# Antibody Fv variants against a Suppressor of forked domain-containing protein

The target was a Suppressor of forked domain-containing protein from Rhabditida.

Target sequence: MAGSSILTPERRIELNPFDIDAWNLILRESQARPIDQARNFYEKLVTQFPNAGRYWKAYIEHELRGKNFENVENVG

Starting Fv, numbered sequentially along each chain: VH: EVQLLESGGGVVQPGGSLRLSCAASGFTFSNFSMNWVRQAPGRGLEWVSAITKILGTTYYADSVKGRFTISRDNSKNTLYLQMNSLRAEDTAVYYCAKLRSKGNGKLGDDYFDYWGQGTLVTVSS VL: DIVMTQSPLSLPVTPGEPASISCRSSQSLQYSPDTDILDWYLQKPGQSPQLLIYLASNRASGVPDRFSGSGSGTDFTLKISRVEAEDVGVYYCMQSLEYPFTFGQGTRLEIK

The two are predicted to dock like this:
């Protein structure tokens, strides 16, 4: 009844890499972080689901937010 | 061919520290959660610690919590175990291991364990 | 923590005879209806442990078919249909359903 629901999202993915609900829980947390802290997760996400356009879109948009910060700061 | 090669073992006094390393080759190290497992002389296997592949989350056996720290450097294909406040009961061979984790039985690298040869840590006066 | 209990702890066997090792967990290891996250290991003298059976009943690559695993939930069994001299060593069950992962105490199989 409650056994499988007590596993963390990350353990769920280790046991079943196609557990999309678990990937989405981790994605939500990662979107609140700077891109340099989220990039490794995004790489794993798009490697697991290479044909999922919404995951590629999330990754690209987060990189662009980070690039905009870098471009503003790189005036030299 | 897959290799896991532990190093850093030795003799140390109680309360001392050691850092173990495990050099990995022959597989994509960053794709797998990694583990330390130890075996005291004449005793059974004891899982010690793991670090996960996706988020780098760390886990520890109760016997080592607060004293040991697992870490990894994916750019160097290396797993580490920092052992502080060592006790006589930490005397063991320490194995670096990639343990299979998939629960669905499908083919791939995740059907295999890879274990190193172990490195001996002796804690004695 | 999930406690893993093996029996017997010492198992002398005449060559050619069958052997059976029991493993019991303090909590169910069932991940899904057909899947229990229970593995068996063999550690031969002087060697690192090697995976023997995964997910209760699947033989790892290169493991002879005289080895079989069965069971579900909290009760698991490893059987060797005919013990050979090369089977000497210590057998461990391990749960990896949840952290911390835990091993049974080990069963030492030896030829009498």
């Amino acid at each position: 009844m409650a056994g499988s629901s007590i596993l963390t999202p990350e353990r769920r993915i280790e046991l079943n890499p196609f557990d999309i609900d678990a990937w989405n829980l981790i994605l939500r947390e990662s979107q609140a972080r700077p891109i340099d802290q989220a990039r490794n997760f995004y790489e794993k996400l798009v490697t697991q689901f290479p044909n999922a356009g919404r995951y590629w879109k999330a990754y690209i948009e987060h990189e662009l937010r980070g690039k905009n910060f870098e471009n503003v700061e790189n005036v030299g | 061919e897959v290799q896991l090669l532990e190093s850093g073992g030795g003799v140390v006094q109680p309360g001392g520290s050691l850092r173990l390393s495990c050099a990995a080759s022959g597989f994509t190290f960053s794709n797998f959660s990694m583990n330390w497992v130890r075996q005291a002389p004449g005793r059974g296997l004891e899982w010690v610690s793991a670090i996960t592949k996706i988020l780098g989350t760390t886990y520890y056996a109760d016997s080592v919590k607060g004293r040991f720290t697992i870490s990894r450097d994916n750019s160097k294909n290396t797993l580490y175990l920092q052992m502080n406040s060592l006790r006589a009961e930490d005397t063991a061979v320490y194995y670096c291991a990639k343990l299979r984790s998939k629960g669905n039985g499908k083919l791939g690298d995740d059907y295999f364990d890879y274990w190193g040869q172990g490195t001996l840590v002796t804690v004695s006066s | 923590d999930i406690v893993m209990t093996q029996s017997p702890l010492s198992l002398p066997v005449t060559p050619g005879e069958p052997a059976s090792i029991s493993c019991r967990s303090s909590q169910s290891l069932q991940y899904s209806p057909d899947t229990d996250i229970l593995d068996w290991y063999l550690q031969k003298p002087g060697q690192s442990p090697q995976l023997l059976i995964y997910l209760a009943s699947n033989r790892a690559s290169g493991v002879p078919d005289r080895f079989s695993g069965s069971g579900s939930g909290t009760d698991f069994t490893l059987k060797i249909s005919r013990v050979e001299a090369e089977d000497v060593g210590v057998y461990y069950c391990m749960q990896s359903l949840e952290y911390p992962f835990t091993f049974g105490q080990g069963t030492r199989l030896e030829i009498k």

All structures and binding effects were computed rather than measured, and may be mistaken.

## Heavy K102L and light Y99I

Heavy Lys102 lay against target Pro17, while light Tyr99 contacted target Arg11 and hydrogen-bonded to target Glu14. With leucine and isoleucine in their places, the modelled interaction became far weaker. No reliable pose emerged, so contacts could not explain the loss.

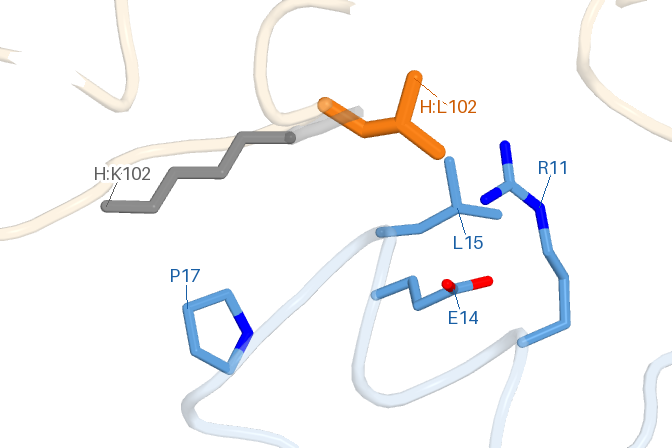
Heavy K102L laid onto the earlier pose, with the old side chain gray, the new one orange, and target Arg11, Glu14, Leu15 and Pro17 blue. These views use one predicted model apiece and draw its polar contacts as dashes; some don't hold up in repeat predictions, and the text doesn't count them.

## Heavy K53G and heavy S101L

Heavy Lys53 grazed target Glu14 and Lys44, and heavy Ser101 touched that glutamate and hydrogen-bonded to its backbone. The modelled interaction stayed about the same, leaving the starting design as incumbent. Heavy Gly53 and Leu101 made backbone hydrogen bonds to target Lys44 and Arg11, respectively, perhaps offsetting the contacts heavy Ile54 lost with target Trp23 and Phe41.

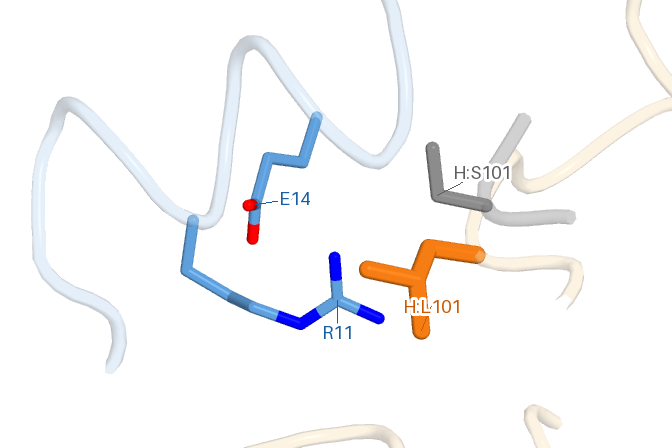
Heavy S101L with target Arg11 and Glu14.

## Heavy L55N and heavy G103F

Heavy Leu55 rested on target Glu10 and Ile26, and heavy Gly103 shared a backbone hydrogen bond with target Leu15. This variant weakened the modelled interaction. Heavy Phe103 kept the bond and reached target Asn16, but heavy Asn55 lost target Ile26, suggesting that a polar amide suited this hydrophobic spot poorly.

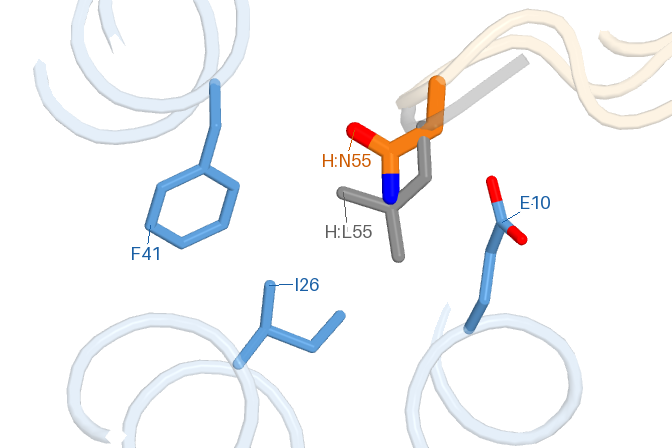
Heavy L55N with target Glu10, Ile26 and Phe41.

## Light S96Y and light L97F

Light Ser96 and Leu97 both hydrogen-bonded to target Arg11 through their backbones. Aromatic replacements left the modelled interaction essentially unchanged and were not retained. Both bonds survived, as main-chain bonds often can, and light Phe97 met target Leu7 without evident benefit.

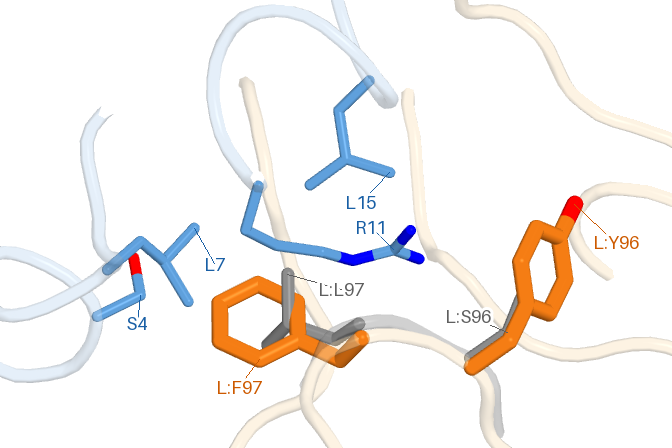
Light S96Y and L97F with target Ser4, Leu7, Arg11 and Leu15.

## Heavy T57Y and light I37W

Heavy Thr57 hydrogen-bonded to target Glu10, and light Ile37 sat against target Leu15. A much weaker modelled interaction followed their enlargement. Light Trp37 still met the leucine, but heavy Tyr57 lost the bond, and light Tyr99 lost its bond to target Glu14. The added bulk may have disturbed these polar contacts, outweighing new backbone bonds to target Glu10.

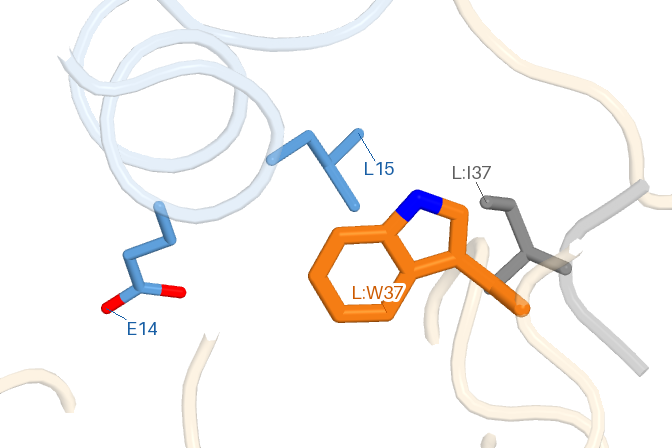
Light I37W with target Glu14 and Leu15.

## Heavy K53Y and heavy Y59S

In CDR-H2, heavy Lys53 only brushed target Glu14 and Lys44, and heavy Tyr59 scarcely reached target Thr8. The modelled interaction grew stronger, and this variant became the incumbent. Heavy Tyr53 settled against target Lys44, while heavy Ser59 had no lasting contact. Replacing a positive charge with a ring beside the target lysine plausibly helped, although neither change was tested alone.

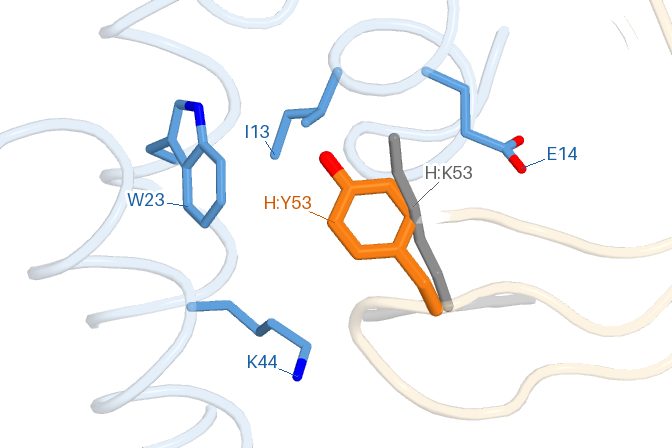
Heavy K53Y with target Ile13, Glu14, Trp23 and Lys44.

## Light L97N and light Y99F

In the incumbent, light Leu97 touched target Leu7 and bonded through its backbone to target Arg11; light Tyr99 spanned target Arg11 and Glu14. Changing both made the modelled interaction weaker. Light Asn97 bonded to target Ser5 instead, light Phe99 had no stable partner, and light Phe101 left target Arg11. Loosening around that arginine probably contributed.

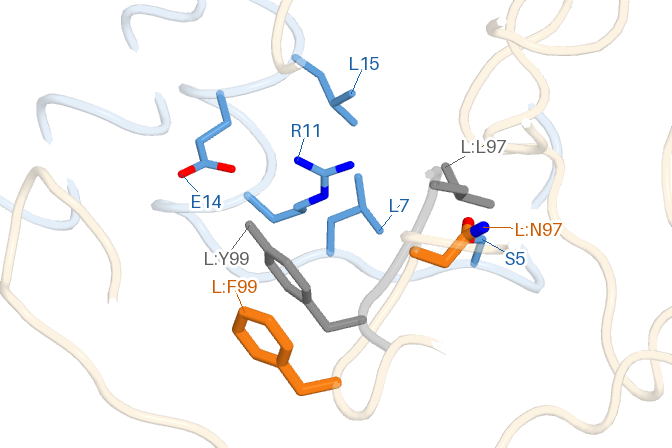
Light L97N and Y99F with target Ser5, Leu7, Arg11, Glu14 and Leu15.

## Heavy G105L and light Y31L

Heavy Gly105 had no regular target contact, whereas light Tyr31 lay against target Leu7 and Leu15. With leucine at both positions, the modelled interaction held level and the incumbent stood. Heavy Leu105 remained unengaged, and light Leu31 kept only target Leu15, suggesting that a ring was dispensable there.

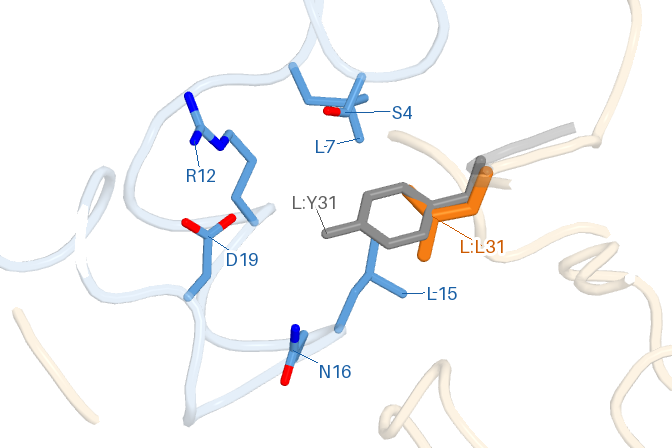
Light Y31L with nearby target residues, including Leu7 and Leu15.

## Heavy I54N and light Q30L

Heavy Ile54 nestled among target Glu10, Ile13, Trp23 and Phe41; light Gln30 made no persistent contact. The modelled interaction weakened sharply. Heavy Asn54 touched only target Glu10 and Ile26, and light Leu30 found no partner. Withdrawal from the hydrophobic patch was the likeliest cause, though light-chain contacts with target Arg11 were also lost.

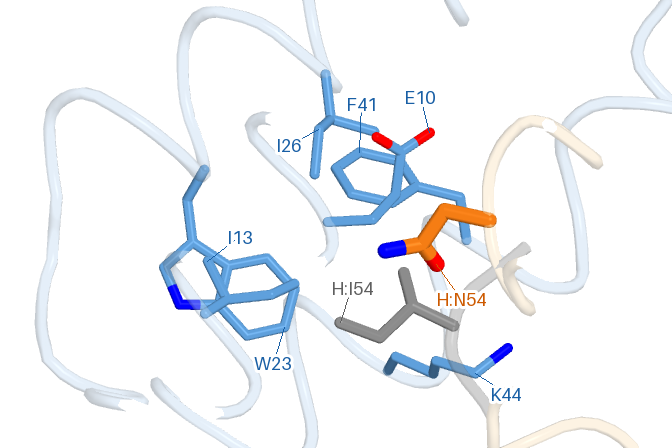
Heavy I54N with target Glu10, Ile13, Trp23, Ile26, Phe41 and Lys44.

## Light I37G and light Y99N

Light Ile37 contacted target Leu15, and light Tyr99 engaged target Arg11 and Glu14. Shortening both gave a weaker modelled interaction. Neither replacement stayed in touch with the target, presumably because glycine has no side chain and asparagine, although able to hydrogen-bond, lacks tyrosine's reach.

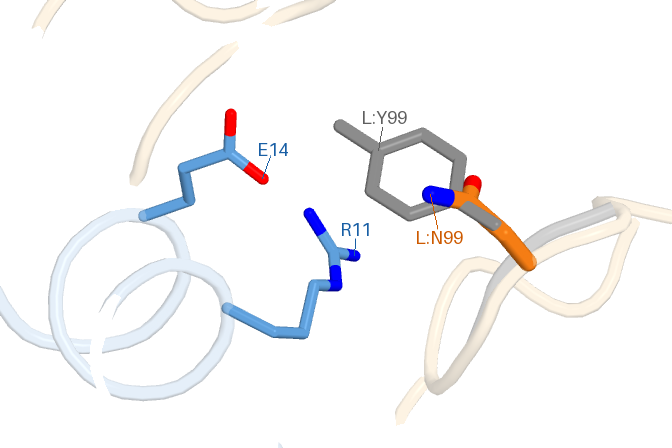
Light Y99N with target Arg11 and Glu14.

## Heavy T52I and light E98Q

Heavy Thr52 touched and hydrogen-bonded to target Glu10, while light Glu98 skimmed target Leu7. The pair strengthened the modelled interaction and was carried forward. Heavy Ile52 lay against both target Glu10 and Glu14, and light Gln98 remained peripheral. Broader packing or removal of the charge may have outweighed losing the threonine's bond and one from heavy Ser30 to target Lys44.

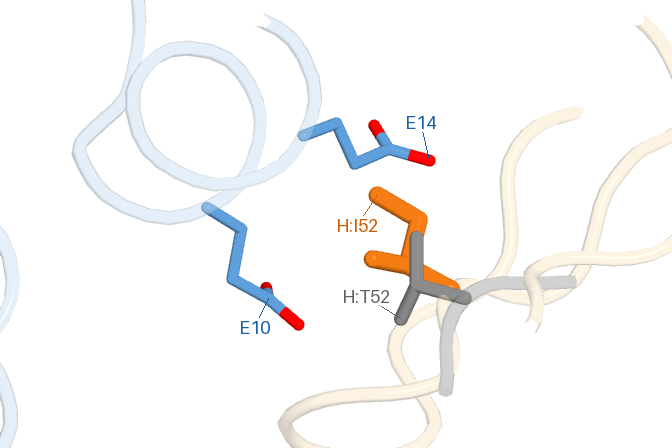
Heavy T52I with target Glu10 and Glu14.

## Heavy S33R and heavy S101Y

Heavy Ser33 hydrogen-bonded to target Glu14, and heavy Ser101 bonded to the same residue's backbone. The modelled interaction was far weaker than the incumbent's. Heavy Arg33 formed a salt bridge with the glutamate but approached the positive target Arg11. Heavy Tyr101 disengaged, and heavy Gly103 lost its bond to target Leu15. Repulsion and crowding were both plausible causes.

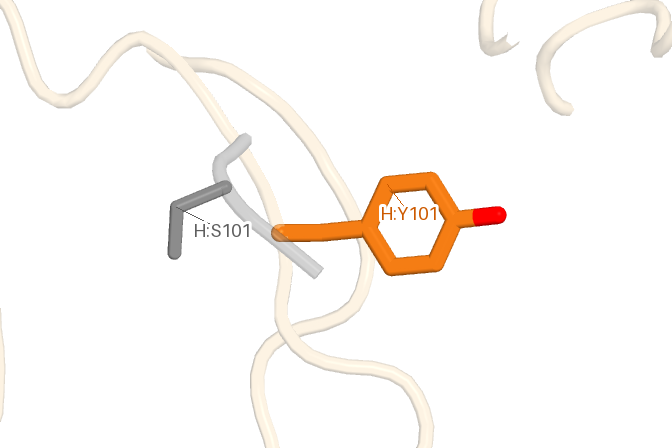
Heavy S101Y, with the earlier binder laid onto the new pose.

## Light L29T and light Y99L

Light Leu29 had no consistent target partner; light Tyr99 rested on target Arg11 and Glu14, hydrogen-bonding to the latter. Here the modelled interaction weakened. Neither new residue held a contact, suggesting that leucine's hydrophobic bulk could not replace the tyrosine's ring and hydroxyl.

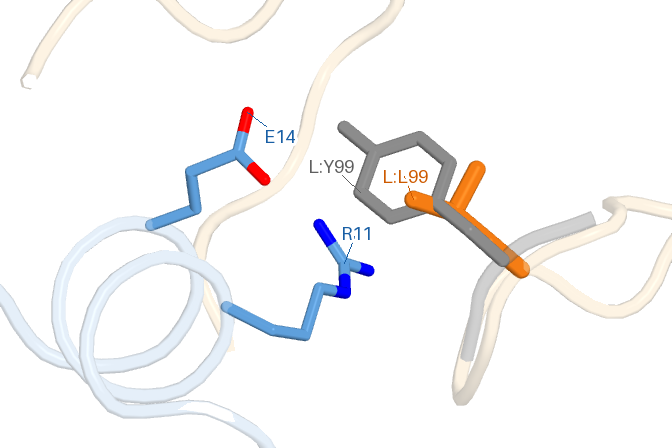
Light Y99L with target Arg11 and Glu14.

## Light Y31W and light F101D

Light Tyr31 touched target Leu15, and light Phe101 lay against target Arg11. The result was a weaker modelled interaction. Light Trp31 moved to target Leu7 and Arg12, and light Asp101 formed a salt bridge with target Arg11. The pose shifted, however, and the loss of backbone hydrogen bonds to target Arg11 and Leu15 may have cost more.

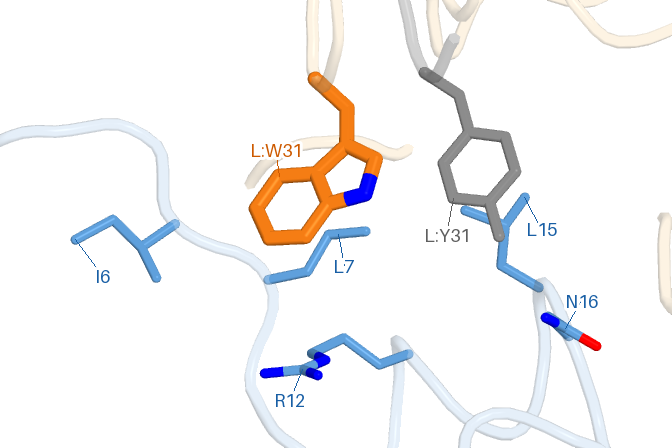
Light Y31W with target Ile6, Leu7, Arg12, Leu15 and Asn16.

## Heavy Y53E and heavy S101Q

Heavy Tyr53 leaned on target Lys44, and heavy Ser101 bonded to the backbone of target Glu14. Replacing them greatly weakened the modelled interaction. Heavy Glu53 gained a salt bridge to the lysine, but heavy Gln101 lost the serine's bond and heavy Leu55 lost its backbone bond to target Glu10. The charge pair apparently could not compensate.

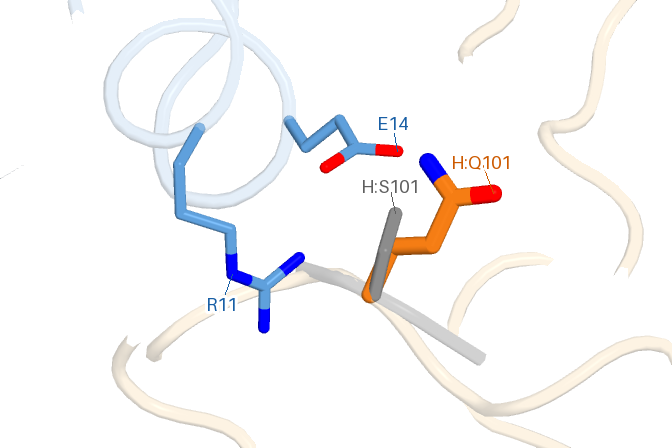
Heavy S101Q with target Arg11 and Glu14.

## Light L97F and light Y99F

Light Leu97 contacted target Leu7 and Arg11, and light Tyr99 held target Arg11 and Glu14. With two phenylalanines, the modelled interaction became much weaker. Light Phe97 kept only its backbone bond to the arginine, and light Phe99 merely grazed the tyrosine's partners. Because light L97F had been tolerated alongside S96Y, the missing hydroxyl was the likelier cause.

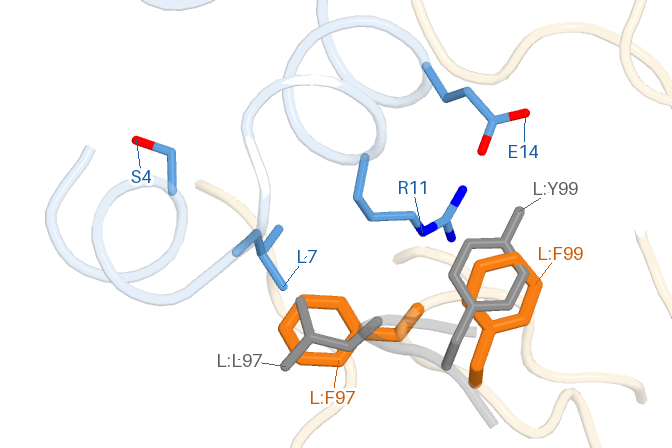
Light L97F and Y99F with target Ser4, Leu7, Arg11 and Glu14.

## Heavy S33R and heavy I52K

Heavy Ser33 hydrogen-bonded to target Glu14, and heavy Ile52 lay across target Glu10 and Glu14. Introducing two positive charges left the modelled interaction far weaker. No dependable pose was obtained, so crowding or repulsion from target Arg11 remained conjecture.

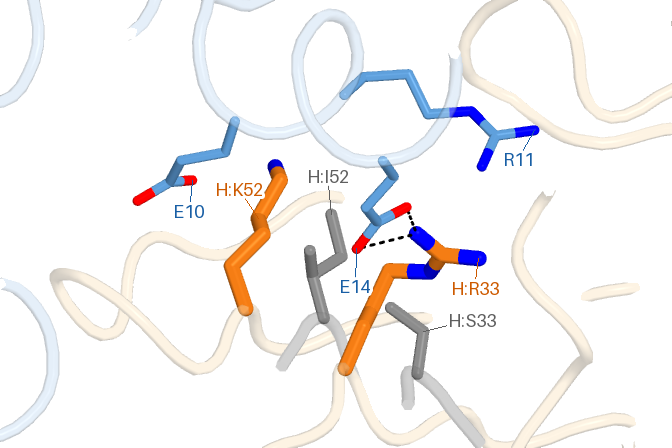
Heavy S33R and I52K with target Glu10, Arg11 and Glu14.

## The design carrying heavy T52I, K53Y and Y59S with light E98Q

The last incumbent was the best overall, with a confidently predicted interface and a stronger modelled interaction than the starting design.

Final Fv: VH: EVQLLESGGGVVQPGGSLRLSCAASGFTFSNFSMNWVRQAPGRGLEWVSAIIYILGTTSYADSVKGRFTISRDNSKNTLYLQMNSLRAEDTAVYYCAKLRSKGNGKLGDDYFDYWGQGTLVTVSS VL: DIVMTQSPLSLPVTPGEPASISCRSSQSLQYSPDTDILDWYLQKPGQSPQLLIYLASNRASGVPDRFSGSGSGTDFTLKISRVEAEDVGVYYCMQSLQYPFTFGQGTRLEIK

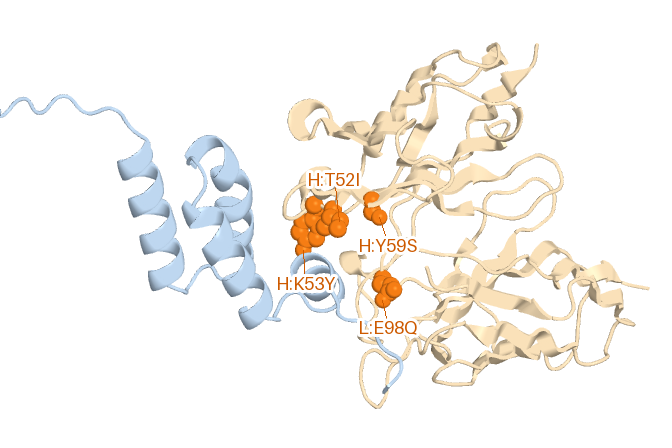
The whole final complex, with the target pale blue, the binder pale orange and the changed side chains as orange spheres.

The predictions favored hydrophobic side chains in CDR-H2: heavy Ile54 and Leu55 against target Ile13, Ile26 and Phe41, flanked by heavy Ile52 on target Glu10 and Glu14 and heavy Tyr53 on target Lys44. Both flanking residues arrived with a second change, so their individual contributions remained uncertain.

Around the target glutamates, the models favored small hydrogen-bonding residues at heavy Ser33, Thr57 and Ser101, although leucine was tolerated at the last in one pairing. They also favored light Tyr99, whose ring and hydroxyl linked target Arg11 and Glu14; every variant replacing it had a weaker modelled interaction. Light Phe101 and the backbones of light Ser96 and Leu97 held target Arg11, while light Tyr31, light Ile37 and the backbone of heavy Gly103 met target Leu15.

The predictions disfavored variants with asparagine at heavy 54 or 55, bulky residues at heavy 33 or 57, or new charges facing the target, even when a salt bridge formed.